# Reading a minibinder interface on a cytochrome b5 domain

The target is a cytochrome b5 heme-binding domain-containing protein from leotiomyceta: MSLIRMMIGVDGGKCYVAIKGKVYDVTGNKAYQPGGSYHVFAGKDASRALGKTSTKPEDVQADWSDLDDKEKGVLEDWVTFFSKRYNIVGVVEGATNLG

The starting binder has 78 residues: SAAAEAAADPNGPRVRLNPNAPPTKKKNKAKGGSLKDQVENLLEDIKDLEEIISDKKIAKPMKKLFYKEIIKLLKKMQ

Computed backbone of the complex, before any changes:
Amino acid sequence: MSLIRMMIGVDGGKCYVAIKGKVYDVTGNKAYQPGGSYHVFAGKDASRALGKTSTKPEDVQADWSDLDDKEKGVLEDWVTFFSKRYNIVGVVEGATNLG
Amino acid sequence: SAAAEAAADPNGPRVRLNPNAPPTKKKNKAKGGSLKDQVENLLEDIKDLEEIISDKKIAKPMKKLFYKEIIKLLKKMQ
Repeated sequence: MSLIRMMIGVDGGKCYVAIKGKVYDVTGNKAYQPGGSYHVFAGKDASRALGKTSTKPEDVQADWSDLDDKEKGVLEDWVTFFSKRYNIVGVVEGATNLG
Repeated sequence: SAAAEAAADPNGPRVRLNPNAPPTKKKNKAKGGSLKDQVENLLEDIKDLEEIISDKKIAKPMKKLFYKEIIKLLKKMQ
């Protein structure tokens, strides 16, 4: 396995989003490509943002330790959704936000 | 390659990809060509989310992200 930075969907290429240390292949959803409403998540760890149901760039980060119990439940529901919709294609190197 | 690295977020996390990972999941219907196709794909996402999350109070904020994109696309269609 090569250690790389995550793809952001430019020029029709692959697009990845990380959630709780897992890397999801979201390439088939144009909302994550440049110009889409979810592109803010492309190439980043979206764990905290998804728990908060936020698209603010400052919320797009791996550290979700400040989420309350309801927000943690929301994050887990997003993980279930992503796991049904997208393949997991890798892991985040050195992730500490697994649960 | 250098081209693959240029197509990545330089500030994003570093990841280890599984070389045997399956190819990108696709539905033939939802390849995202037209604006109408993109809206239909997002409506299917909402339906899938509703099947996963039965509690409407929990599901409502999660669906808001999909509705936001749908509204954006509908405005483009005007």

The site has two main parts. An extended stretch of binder runs along target residues 4–8 and 89–93, while two binder helices cover target Tyr38, Trp78 and Phe81, beside the charged Asp77, Lys84 and Arg85.

All structures and binding effects here are computed, and none is measured. Each candidate is built on and compared with the incumbent, the best design so far. Mutations are always in the binder, and target residues are marked as such.

## Candidate 1

Q: What does Lys25Met/Asp48Glu do?

A: It is predicted to be neutral, so the incumbent stays. Met25 still lies against target Tyr86 and Asn87 but loses lysine's hydrogen bond to the target Lys84 backbone. Glu48 keeps the salt bridge with target Arg85, as suits a like-charged replacement.

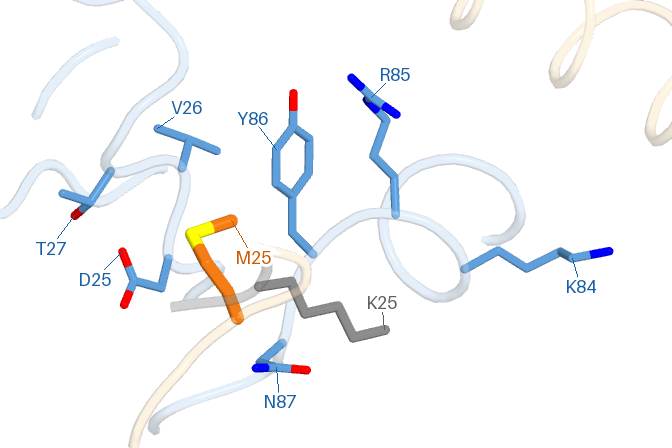
Lys25Met near target Lys84, Tyr86 and Asn87, with the old side chain gray, the new one orange and target residues blue. Only one of the repeated predictions is pictured each time, with dashes for its possible hydrogen bonds; the text goes by what most predictions agree on, which may be fewer bonds.

## Candidate 2

Q: How does Val15Asp/Asn18Ile fare?

A: It ranks lower, and no reliable pose emerges. Val15 nestles among target Ile4, Met6, Val23 and Val92, where burying a charge is plausibly costly. Asn18 bonds to target Val89 through its backbone, and its mutation may also contribute.

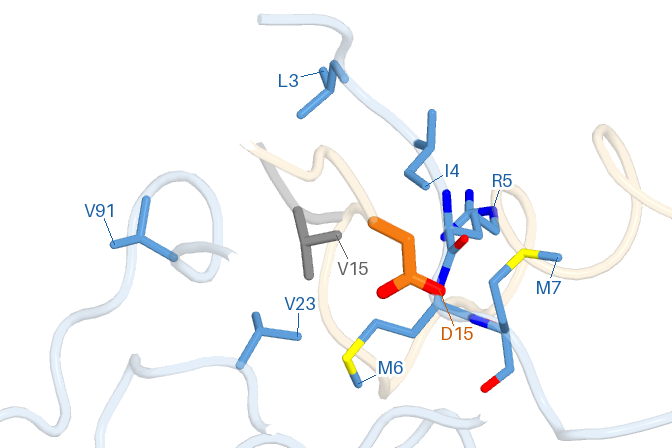
Val15Asp, laid onto the incumbent's pose, near target Ile4, Met6 and Val23.

## Candidate 3

Q: What follows from Pro22Val/Lys29Tyr/Asp45Glu?

A: Predicted affinity rises, making this the incumbent. In helix 1, Glu45 trades aspartate's target Phe81 contact and Arg85 salt bridge for packing on target Arg85 and a hydrogen bond to target Tyr86. Val22 loses proline's contact with target Asn87, and neither residue at 29 touches steadily. Glutamate's reach may help, but no mutation is isolated.

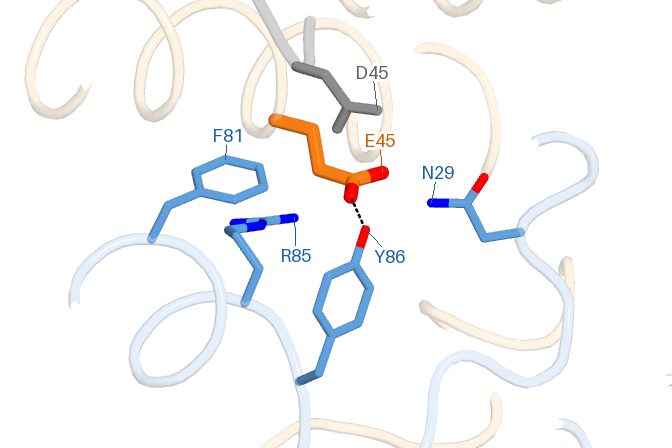
Asp45Glu near target Phe81, Arg85 and Tyr86.

## Candidate 4

Q: What is the effect of Ala7Phe/Ile58Arg?

A: The pair is predicted to be beneficial and is carried forward. Phe7 keeps the backbone bond to target Ile8 and leans on target Val10 instead of Met7. In helix 2, Arg58 exchanges isoleucine's packing on target Thr53, Val74 and Trp78 for a salt bridge with target Asp77. Either could supply the gain.

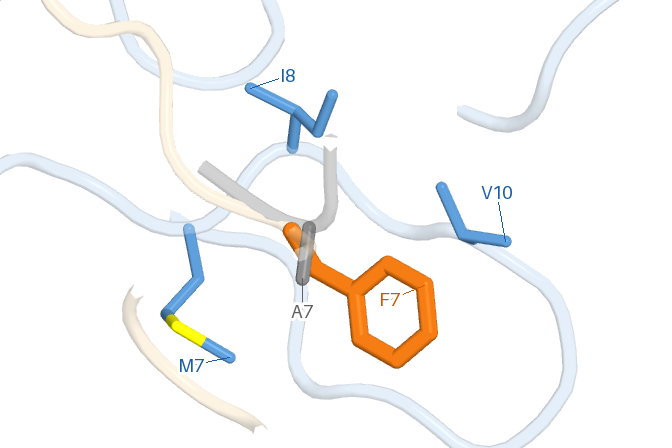
Ala7Phe near target Met7, Ile8 and Val10.

## Candidate 5

Q: How does Asp9Arg/Arg14Tyr compare?

A: Predicted affinity falls. Tyr14 replaces a like-charge encounter with target Arg5 by a hydrogen bond. Arg9, however, loses aspartate's salt bridge with target Lys44 and its backbone bond to target Met6, and neighbouring backbone bonds disappear. Loosening this loop may outweigh the relief at 14.

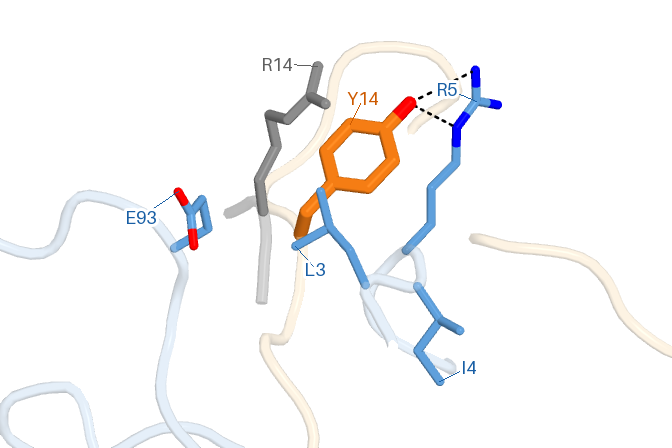
Arg14Tyr near target Leu3, Ile4, Arg5 and Glu93.

## Candidate 6

Q: What happens with Phe7Met/Pro13Glu?

A: It is expected to hurt. Binder Met7 only grazes the target, losing the backbone bond to target Ile8. Glu13 keeps proline's contacts with target Met6 and Lys44 and adds backbone bonds. It also gives up proline's rigidity and brings an acid beside target Asp45, both possible costs.

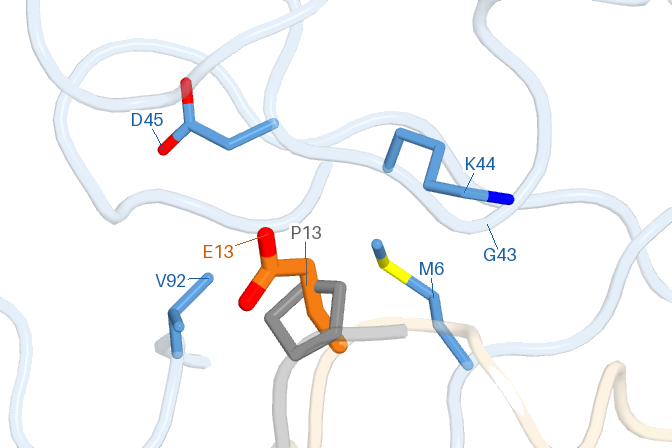
Pro13Glu near target Met6, Gly43, Lys44 and Asp45.

## Candidate 7

Q: Where does Ala4Ser/Leu17Gln rank?

A: It ranks lower. Position 4 hardly meets the target either way. On the binder's strand, Gln17 gains a hydrogen bond to target Ser2 but loses leucine's packing on target Tyr16 and Val89. A polar amide probably suits this greasy patch poorly.

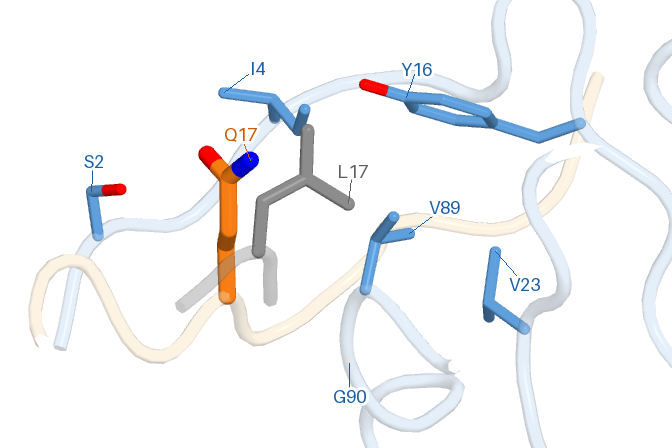
Leu17Gln near target Ser2, Ile4, Tyr16 and Val89.

## Candidate 8

Q: What does Leu49Ile/Arg58Lys do?

A: It is predicted to be strongly deleterious. Ile49 still touches target Phe81, and Lys58 still pairs with target Asp77, so the contacts do not explain the drop. Conservative swaps can still alter shape and helix preference.

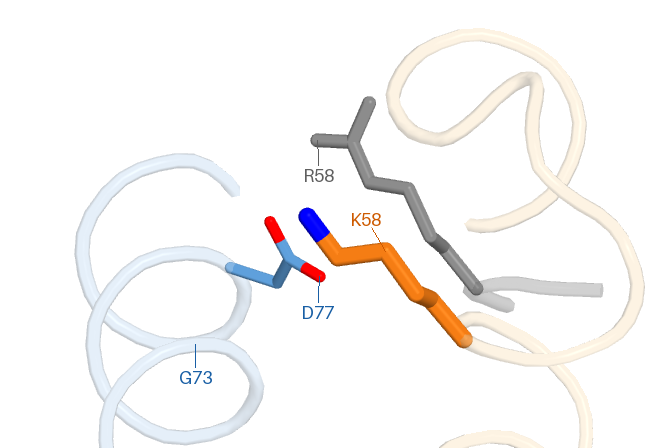
Arg58Lys near target Gly73 and Asp77.

## Candidate 9

Q: How does Leu17Met/Phe66Gln fare?

A: The pair is predicted to be harmful. Met17 retains leucine's hydrophobic partners, though not its backbone bond to target Ser2. In helix 2, Gln66 loses phenylalanine's packing on target Trp78 and only brushes target Phe81. Losing that aromatic contact is a likely cause.

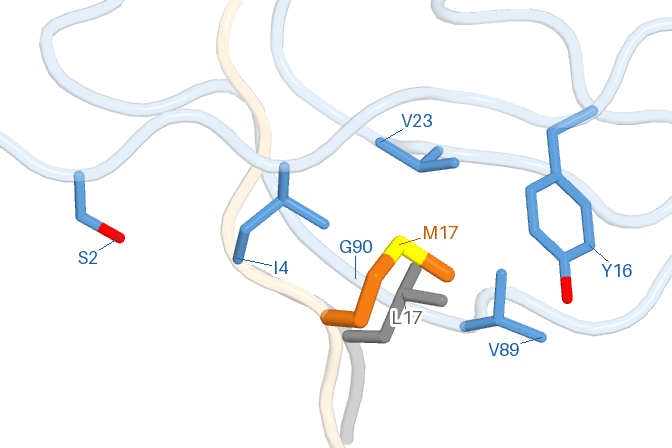
Leu17Met near target Ser2, Ile4, Tyr16 and Val89.

## Candidate 10

Q: What follows from Tyr29Ile/Leu65Trp?

A: Predicted affinity falls. Tyr29 rests on target Gly28, Asn29 and Tyr86 in the incumbent, and isoleucine loses the first. Trp65 reaches additional target residues, Phe41 and Thr55, but drops leucine's backbone bond to target Tyr38. Its bulk may shift helix 2, since binder Lys68 and Glu69 also lose contacts.

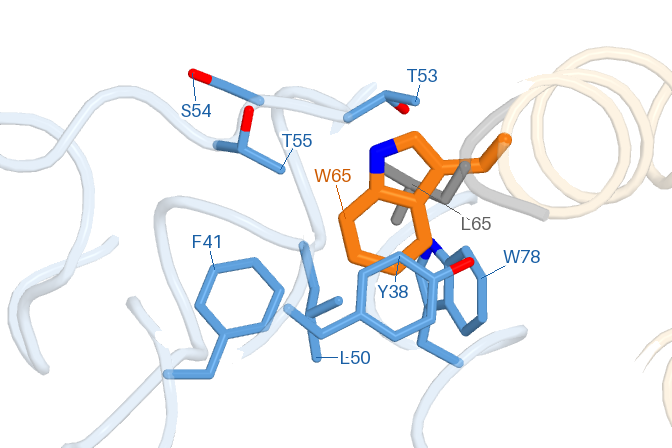
Leu65Trp near target Tyr38, Phe41, Thr55 and Trp78.

## Candidate 11

Q: What is the effect of Glu45Lys/Met62Phe/Leu65Asp?

A: It ranks far lower, with no dependable pose. In the incumbent, Glu45 pairs with target Arg85, while Met62 and Leu65 cover target Trp78. Charge repulsion at 45, crowding at 62 and a buried acid at 65 are all possible, and cannot be separated.

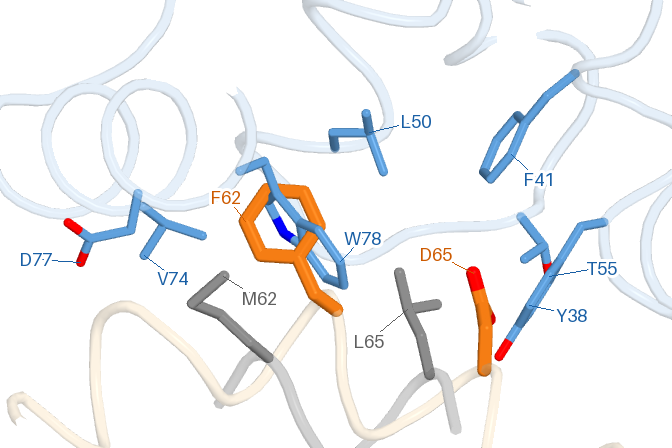
Met62Phe/Leu65Asp, laid onto the incumbent's pose, near target Tyr38, Asp77 and Trp78.

## Candidate 12

Q: How does Leu17Pro/Glu45Ser compare?

A: It is expected to hurt. Pro17 lacks a backbone NH and loses the bond to target Ser2, along with packing on target Tyr16 and Val89. Ser45 keeps just a hydrogen bond to target Arg85, without glutamate's salt bridge or its bonds to target Asn29 and Tyr86. Both losses could matter.

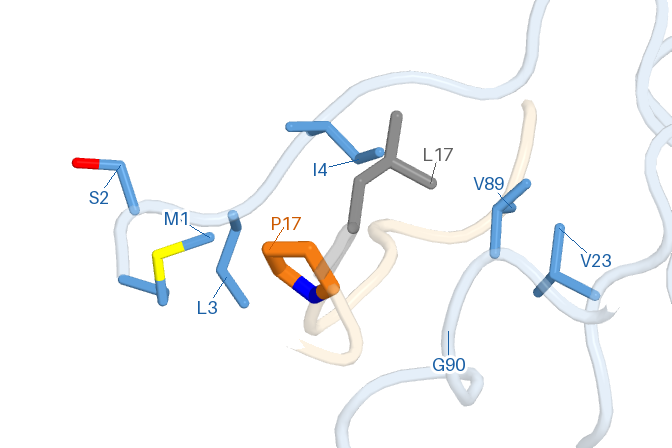
Leu17Pro near target Met1, Ser2, Ile4 and Val89.

## Candidate 13

Q: What happens with Ala21Asn/Glu69Gly?

A: It is predicted to be harmless but no improvement, so the incumbent stays. Asn21 hydrogen-bonds to the target Ile88 backbone, which alanine scarcely reaches. Gly69 gives up glutamate's side-chain contacts with target Ala31, Ser37 and Tyr38, and bonds to Ser37 through its backbone. Those contacts may be dispensable, or offset by gains elsewhere.

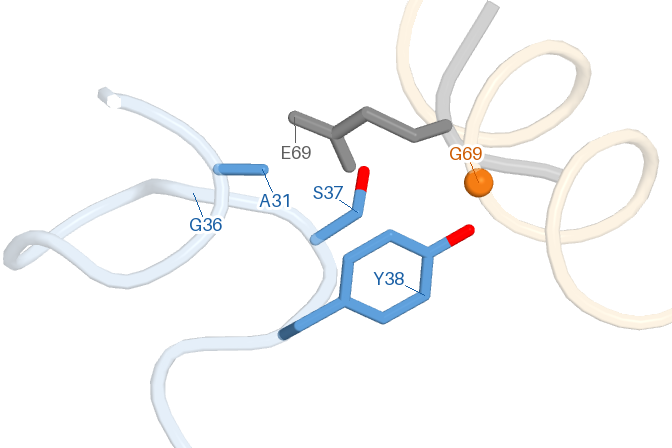
Glu69Gly near target Ala31, Ser37 and Tyr38.

## Candidate 14

Q: Where does Lys25Pro/Glu45Lys rank?

A: It ranks far lower. Pro25 loses nearly all of lysine's contacts along target residues 83–87. Lys45 replaces the salt bridge to target Arg85 with a like-charge approach. Repulsion fits both candidates carrying Lys45, though proline may also distort its loop.

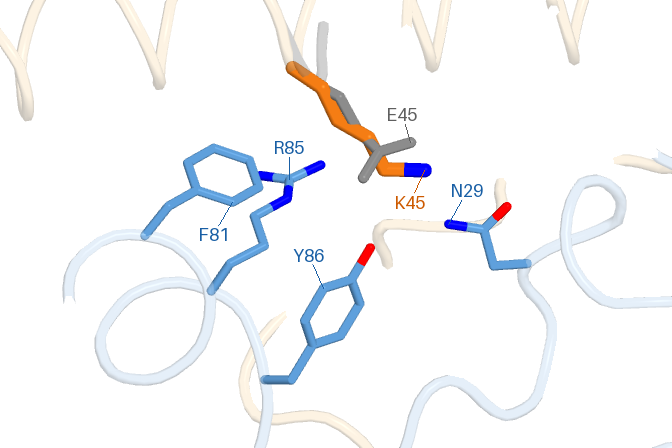
Glu45Lys near target Asn29, Arg85 and Tyr86.

## Candidate 15

Q: What does Ile52Asp/Lys76Ser do?

A: It is predicted to be deleterious. In helix 1, Asp52 gains salt bridges with target Lys84 and Arg85 but abandons isoleucine's packing on target Thr80 and Phe81. Ser76 loses only a glancing contact with target Gly35. Hydrophobic cover seems more valuable here than extra charge pairs.

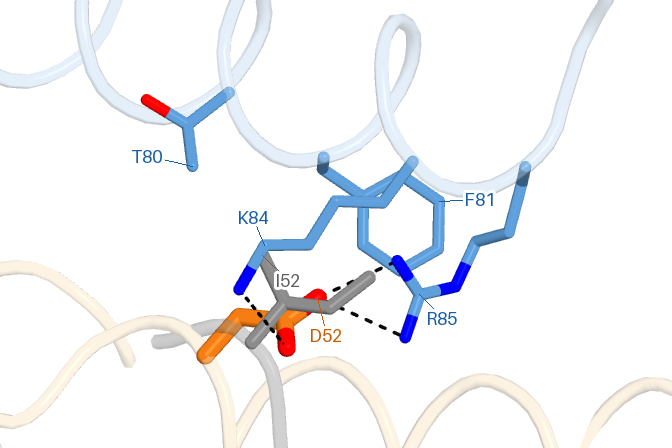
Ile52Asp near target Thr80, Phe81, Lys84 and Arg85.

## Candidate 16

Q: How does Asn18Ser/Lys25Asn/Asp48Met fare?

A: It is predicted to be neutral and is not kept. Ser18 loses contact with target Met1 but retains the backbone bond to target Val89. Asn25 lets go of target residues 83–87, suggesting that lysine's many contacts are not essential. Met48 trades the target Arg85 salt bridge for packing on target Phe81 and Arg85, which may compensate.

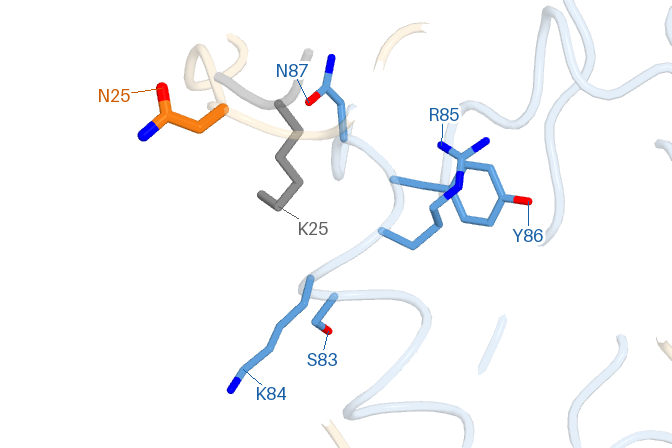
Lys25Asn near target Ser83, Lys84, Tyr86 and Asn87.

## Candidate 17

Q: What follows from Asn18Asp/Ile53Val?

A: The pair is predicted to be helpful and becomes the incumbent. Asp18 keeps the backbone bond to target Val89 but leaves target Met1, and Val53 touches target Asp77 but no longer Thr80. These losses do not explain the gain. Helix 1 may seat better, since binder Glu45 and Asp48 now touch target Phe81 and Glu51 pairs with target Lys84.

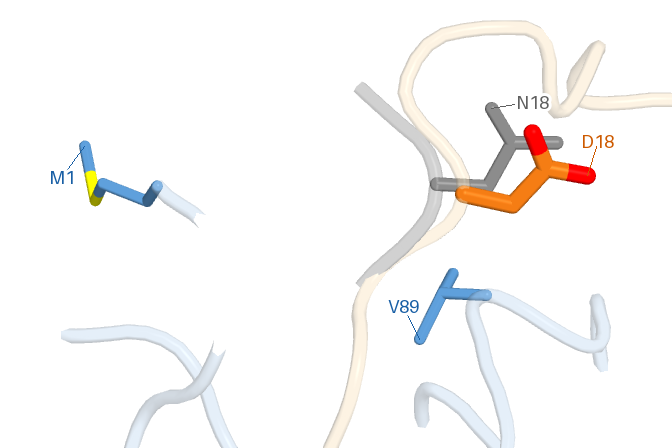
Asn18Asp near target Met1 and Val89.

## The resulting design

Candidate 17 is the best overall. It carries Ala7Phe/Asn18Asp/Pro22Val/Lys29Tyr/Asp45Glu/Ile53Val/Ile58Arg, ranks far above the start and has a confidently predicted interface.

Final sequence: SAAAEAFADPNGPRVRLDPNAVPTKKKNYAKGGSLKDQVENLLEEIKDLEEIVSDKKRAKPMKKLFYKEIIKLLKKMQ

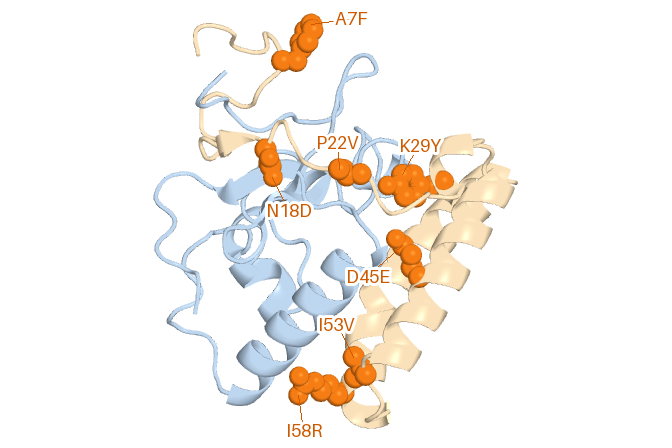
The final complex, with the target pale blue, the binder pale orange and side chains that differ from the start as orange spheres.

## What this target wants

Every candidate combines mutations, so preferences at single positions are inferences.

Along the extended stretch, the predictions favor intact backbone pairing, with hydrophobic Val15 and Leu17 against target Ile4 and its neighbours, and Asp9 facing target Lys44. On the helices, they favor Leu49, Ile52, Met62, Leu65 and Phe66 covering the surface around target Trp78 and Phe81. At its edge, they favor Glu45 beside target Arg85 and Arg58 beside target Asp77. Binder positions 21, 25, 48 and 69 appear more tolerant.

The predictions disfavor polar or charged residues at the hydrophobic anchors, a positive charge at 45, and proline at 17 or 25. Extra bulk at 65 and even conservative swaps at 49 and 58 call for caution.